The target was a GH18 domain-containing protein from Puccinia coronata f. sp. avenae.

Target sequence: MAYDIYAPWAPTTGPIAPQNSTCSPSDYAQSVETGVQITLKQGFKPSQIILGVPTYAYCLELTSPDLVPRTVNAQTSYFYQNHTTAIPPGGKFDGKPGLDTCGNSSTWDGTSLVTELISNGWLSPDQKRGLNSYRKYWDGCSGEPFLSNGKYFIAYDNVNSTISKALYAKEKKLGGIYL

Starting minibinder sequence: MSRFRVLVPYAGSREESEVITPNGDVDTSPVPDPAEAELFEYLLPLARAVAAATGVDEIEVLSDEDARRL

Computed backbone of the complex, before any changes:
Amino acid sequence: MAYDIYAPWAPTTGPIAPQNSTCSPSDYAQSVETGVQITLKQGFKPSQIILGVPTYAYCLELTSPDLVPRTVNAQTSYFYQNHTTAIPPGGKFDGKPGLDTCGNSSTWDGTSLVTELISNGWLSPDQKRGLNSYRKYWDGCSGEPFLSNGKYFIAYDNVNSTISKALYAKEKKLGGIYL
Amino acid sequence: MSRFRVLVPYAGSREESEVITPNGDVDTSPVPDPAEAELFEYLLPLARAVAAATGVDEIEVLSDEDARRL
Repeated sequence: MAYDIYAPWAPTTGPIAPQNSTCSPSDYAQSVETGVQITLKQGFKPSQIILGVPTYAYCLELTSPDLVPRTVNAQTSYFYQNHTTAIPPGGKFDGKPGLDTCGNSSTWDGTSLVTELISNGWLSPDQKRGLNSYRKYWDGCSGEPFLSNGKYFIAYDNVNSTISKALYAKEKKLGGIYL
Repeated sequence: MSRFRVLVPYAGSREESEVITPNGDVDTSPVPDPAEAELFEYLLPLARAVAAATGVDEIEVLSDEDARRL
């Protein structure tokens, strides 16, 4: 299992399931790839491994609207931002779902379905751009997208990041991918 | 011998898993509630895109029990 690497309890924002850890801060050097390698070292055959890909998003409140770059191994990322301890309410499958995946409540896990990013009007139906003040970003280093409107930061997986993980799993001859 | 599998949960409640071709229809009985239907409407096209990209000709739509056993 190689997701929830970054979540509301992490010290910064970050990708839920980064493909690799080459741009990760040294304290969070976990990824899909390292998780697969650890599982193989435990003696599992590749065909016994089913790679799961998250279909949910985390929403976090930023401390500043200006995204700060981080450079690791000559690669720059905007995925790692300071956030507040506030946890906005999530979507229909969160503990107390509301009409809005980013709202005010201290009892939420802050999870939404990725499809709710579209239905809430924050991600275009073709997933190519952000809407309603959200901008869509692609982080080439982690292989994950995010949205930000200056106040909120939303980490998720899209079609492309999911396909990249599936192609990785197939290249490594794993048993399959679970969505 | 062993082939790469593309697996997706039904998102609603069902007793049996189903194998479809990437363009095949999914049996939606019993009908999921609206929230589960919204999730599955996202998951199925995603699974089809993954199957196309990986060259897999079957998608497994998992029952609740088979999903828990992964």

The structures and outcomes described here were predicted by a structural model, and although plausible, they have not been tested by experiment.

The first trial combined R5T/L39F. In the binder's first strand, R5 formed backbone hydrogen bonds with target G175 and I177, while L39, in the first helix, lay against target F93 and L113. Predicted binding was essentially unchanged, and the starting design remained the current lead. T5 kept the hydrogen bonds, which do not require a particular side chain. F39 found no steady partner, and binder A35 lost target K92 and F93, although new contacts elsewhere may have compensated.

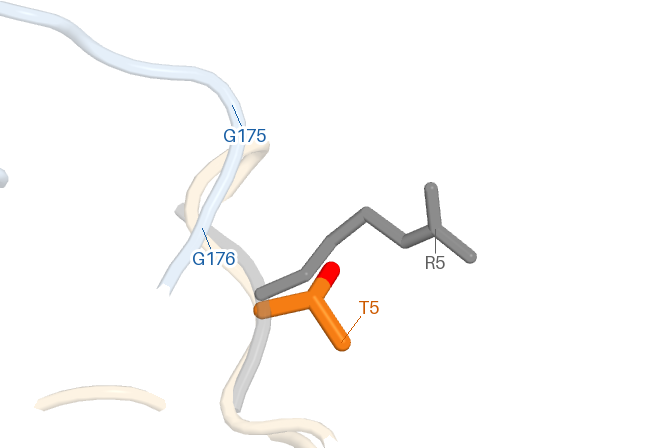
R5T is shown beside target G175 and G176, with the old side chain gray, the new one orange and target residues blue. The close-ups each come from a single predicted structure, whose polar contacts are dashed; the text goes by what most predictions agree on, which may be fewer bonds.

A47D/A49L replaced two helix alanines: A47 grazed target L179, and A49 grazed target V159 and I163. The modelled interaction got much weaker. Both new side chains remained marginal, so the contacts did not explain the loss. One possibility is that the charged aspartate was costly so near a hydrophobic surface.

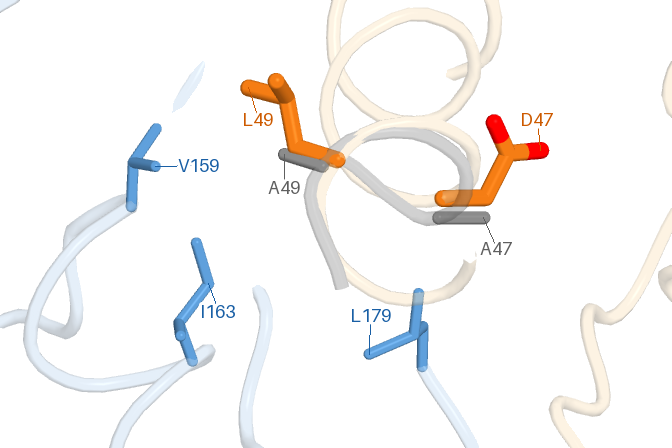
A47D and A49L are shown with target V159, I163 and L179.

Next came A35V/L39N/A49R, all in the same helix. A35 had touched target K92 and F93, L39 had met target F93 and L113, and A49 had only brushed the surface. This trial was predicted to boost binding, and it became the current lead. V35 added target E116, N39 exchanged target F93 for T115, and R49 stayed peripheral. Binder D33 also formed a salt bridge with target K92. A better fit to this partly polar patch may have helped, but no single replacement could be credited.

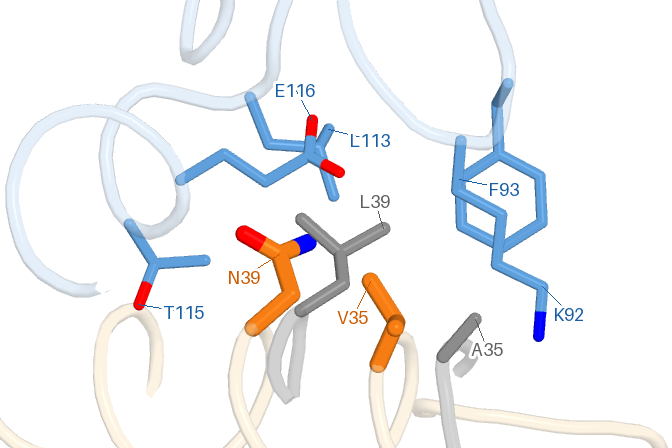
A35V and L39N are shown with target K92, F93, L113, T115 and E116.

On that new background, R49K/V50S altered two helix residues with only glancing contacts, R49 near target V159 and I163, and V50 near target T162, I163, A166 and I177. Predicted binding was reduced. The new residues made similarly faint contacts, while binder F4 lost target I177 and binder L62 lost target Y178, despite gains elsewhere. Serine may have suited these largely nonpolar surroundings less well than valine.

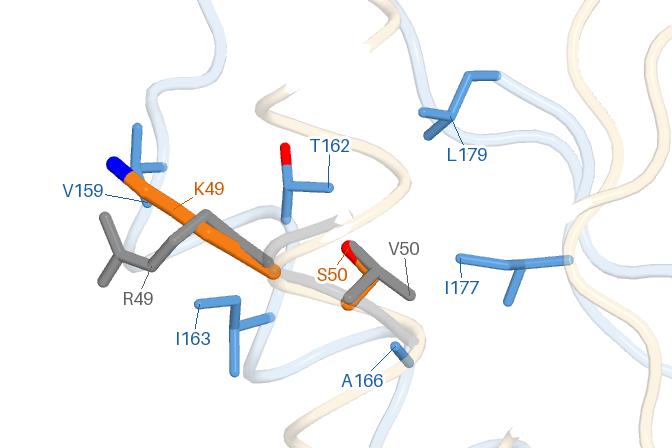
R49K and V50S are shown with target V159, T162, I163, A166, I177 and L179.

P45E/V56A changed a helix proline and a loop valine, neither in steady contact with the target. The result was superior by the score, and both replacements were carried forward in the current lead. Neither new residue engaged the target, but binder F4 and V50 gained target A166, and binder Y42 formed a hydrogen bond with target Q127. The contacts of binder V35 with target E116 and binder N39 with target T115 disappeared. Because proline interrupts a helix's hydrogen bonding, its removal may have let the helix settle better, though V56A could also have contributed.

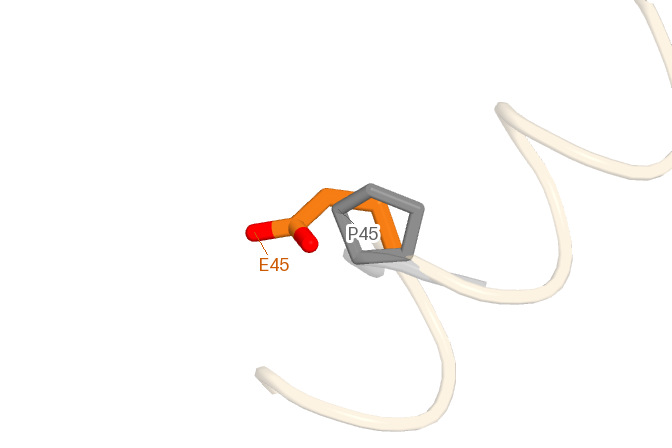
P45E is shown, with no target residue near enough to be drawn.

The following trial was F4Y/T54H/L70W. Loop residue F4 nestled among target A166, A169, K170, G176 and I177; helix residue T54 met target A166 and K170; and terminal L70 touched target Y178. A large predicted loss followed. Y4 and H54 both made new hydrogen bonds to the target backbone, and W70 added target I50, but Y4 no longer reached target I177. Polar groups must shed water to enter an interface, and the new bonds may not have repaid that cost.

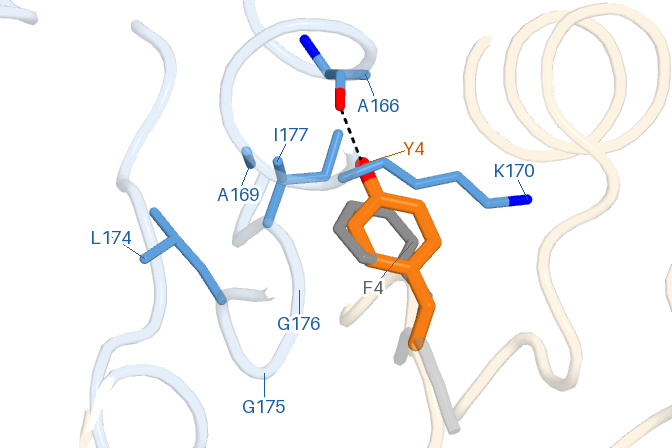
F4Y is shown among target residues including A166, A169, K170, G176 and I177.

E38L/L43S/L46I ran along the helix, where E38 skimmed target T115 and S119, L43 rested on target T55, and L46 contacted target V159, T162 and L179. The design was inferior to the current lead by the score. L38 stayed marginal and I46 kept the same partners, but S43 scarcely reached target T55. Lost packing at position 43 was one plausible cause, and isoleucine's different shape was another.

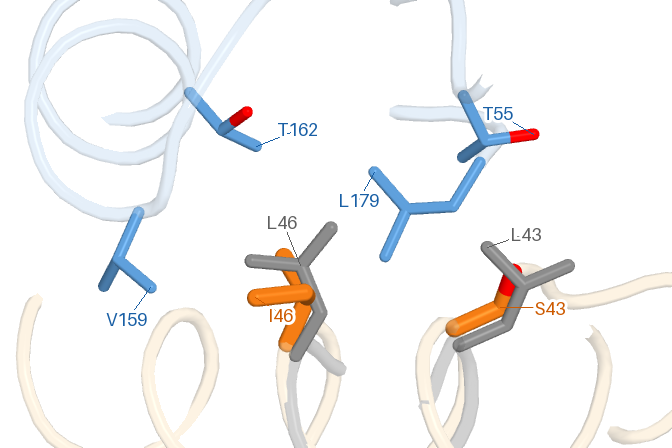
L43S and L46I are shown with target T55, V159, T162 and L179.

F4M/R5Y/L43F changed the phenylalanine beside target A169 and K170, the strand residue paired with target G175 and I177, and the leucine against target T55. Predicted binding was sharply reduced. The binder could not be placed reliably on the target, leaving no new contacts to interpret and no way to assign the loss to one replacement.

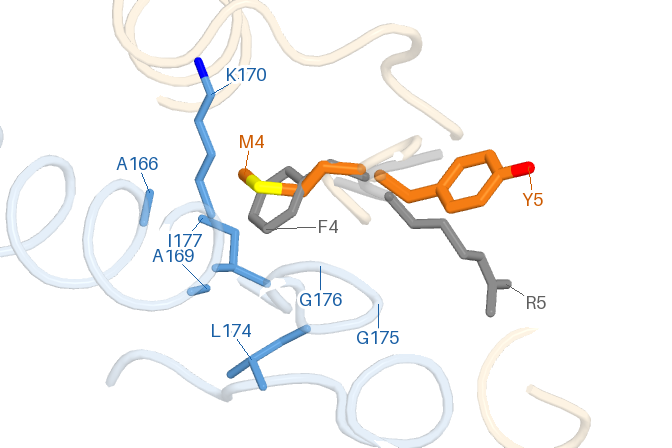
F4M and R5Y are shown with target residues including A169, K170, G175 and I177.

R5P/A47N revisited the arginine whose backbone bonded to target G175 and I177, along with the alanine near target L179. The pair was predicted to diminish binding greatly. P5 touched target G175 but lost the backbone hydrogen bonds, binder L7 lost target I50, and N47 remained marginal. Proline has no backbone amide hydrogen to donate, so it probably disrupted the strand pairing that threonine had preserved. A polar residue at position 47 may have added to the loss.

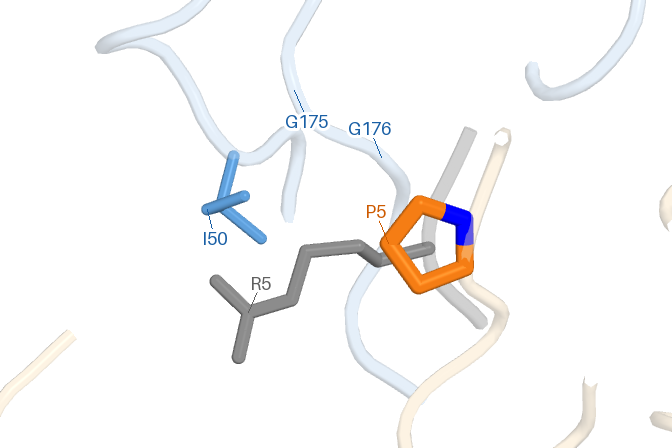
R5P is shown with target I50, G175 and G176.

In E36L/V50F, the original helix residues touched target F93 and A166, respectively. The modelled interaction got weaker. L36 retained its partner, and F50 spread across target T162, I163, A166, I177 and L179. However, binder F4 lost target A166 and binder L46 lost target T162, suggesting that the large ring gained its contacts by crowding its neighbours.

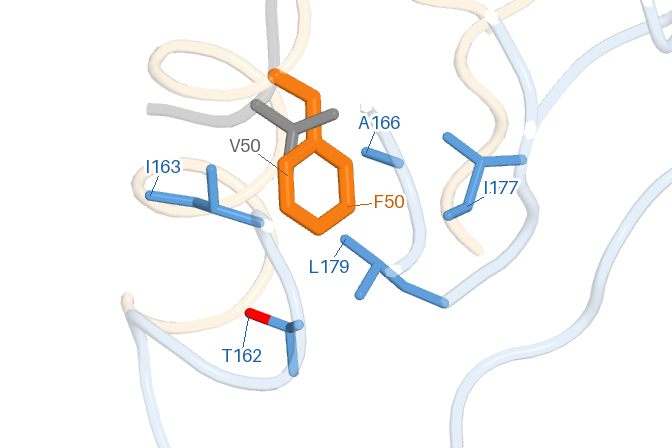
V50F is shown with target T162, I163, A166, I177 and L179.

F4M/L46I paired two earlier replacements, at the ring lying between target A166 and I177 and the leucine against target V159, T162 and L179. This brought a predicted loss. M4 kept most of the ring's partners but lost target A166, while I46 kept all of leucine's. Flexible methionine may have filled the site less well, though its effect was not isolated.

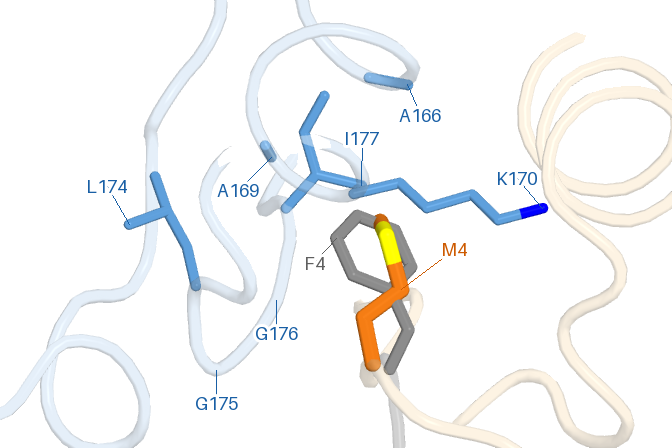
F4M is shown with target residues including A166, A169, K170, G176 and I177.

L7M/E36F/E38W spanned strand and helix. L7 lay against target I50 and Y178 and made backbone hydrogen bonds with target I177 and L179; E36 touched target F93; and E38 skirted target T115 and S119. Predicted binding was reduced. M7 and F36 preserved the old contacts and W38 settled against target T115, I118 and S119, while binder F4 lost target A166. The contacts offered no clear explanation.

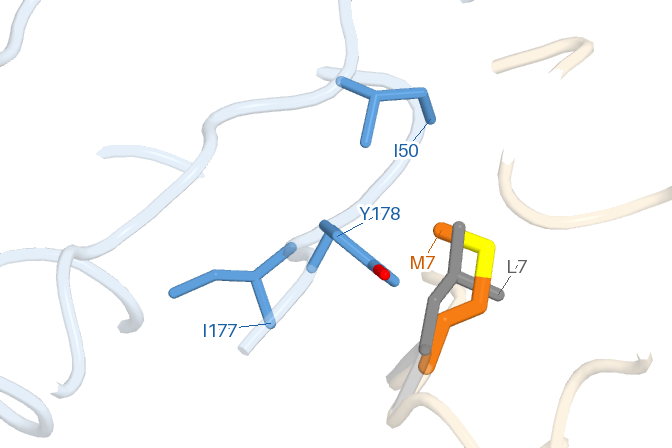
L7M is shown with target I50, I177 and Y178.

Another trial, F4H/L46I, returned to the phenylalanine beside target A166 and the leucine beside target V159. It was inferior by the score. Like methionine, H4 lost target A166 while retaining the other partners, and the contacts at position 46 were unchanged. The smaller, more polar ring may have been a poorer fit, although L46I could also have been responsible.

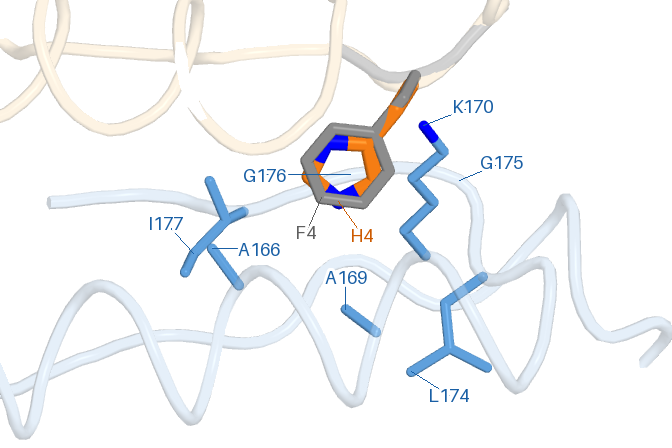
F4H is shown with target residues including A166, A169, K170, G176 and I177.

P9A/D33E/L46I involved the strand proline against target Y178, the loop aspartate paired with target K92, and the helix leucine against target V159, T162 and L179. The modelled interaction got weaker. All those contacts survived, and A9 even added a backbone hydrogen bond with target L179. Every design containing L46I showed a predicted loss, hinting that isoleucine, which branches close to the backbone, suited this helix site poorly. It was never tested alone, however.

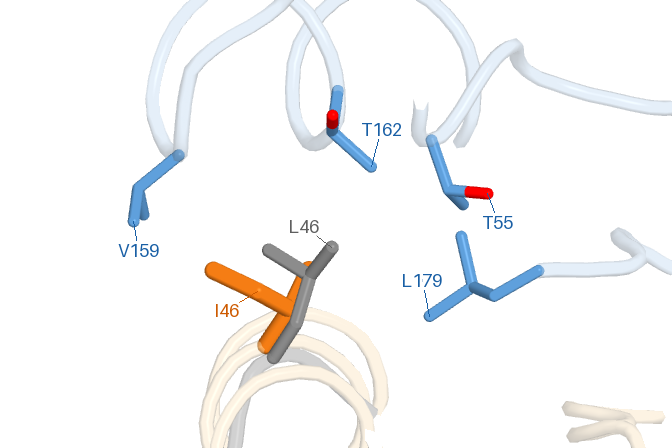
L46I is shown with target T55, V159, T162 and L179.

R3K/L7F/L46E changed a loop arginine that grazed target G175, the strand leucine against target I50 and Y178, and the helix leucine against target V159, T162 and L179. These replacements were predicted to diminish binding. K3 and F7 kept their predecessors' contacts, but E46 retained only target V159, and binder F4 lost target A166. Placing a charge on a mostly hydrophobic patch was a likely contributor.

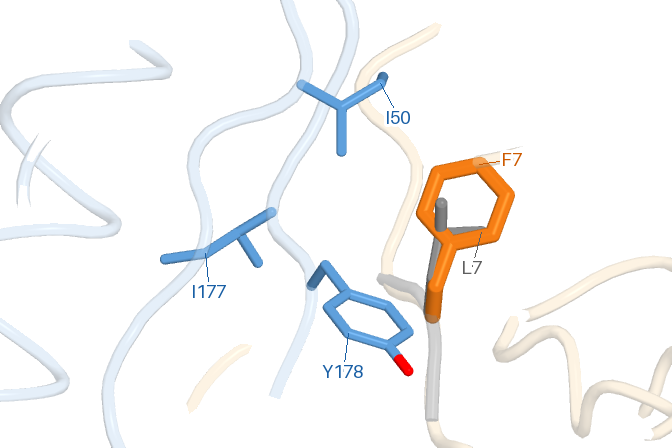
L7F is shown with target I50, I177 and Y178.

The best design overall came from the fifth trial and carried A35V/L39N/P45E/A49R/V56A. Its predicted binding was greatly improved over the start, and its interface was modelled with confidence.

Final sequence: MSRFRVLVPYAGSREESEVITPNGDVDTSPVPDPVEAENFEYLLELARRVAAATGADEIEVLSDEDARRL

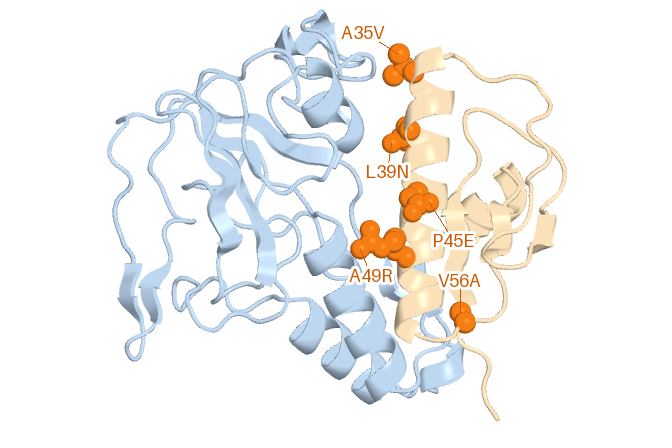
The final complex is shown with the target pale blue, the binder pale orange and the side chains that differ from the start as orange spheres.

For this target, the predictions favored a binder strand whose backbone at positions 5 and 7 paired with target G175, I177 and L179. Nonpolar side chains surrounded that pairing: a phenylalanine at binder position 4 reaching from target A166 to I177, binder V6 on target I177, and binder L7, P9, L62 and L70 around target Y178. Along the binder helix, they favored leucines at 43 and 46, compact nonpolar residues at 47, 50 and 53, and threonine at 54. The more polar patch was matched by binder D33 at target K92, binder V35 and E36 at target F93, binder N39 at target L113, and binder Y42 at target V114, T115 and Q127.

With the caution that replacements were always tested in groups, the predictions argued against proline at binder position 5 and perhaps 45, against replacing F4 or L46, against polar residues at 43, 47 and 50, and against a bulky ring at 50. Extra contacts or hydrogen bonds were not in themselves enough to improve predicted binding.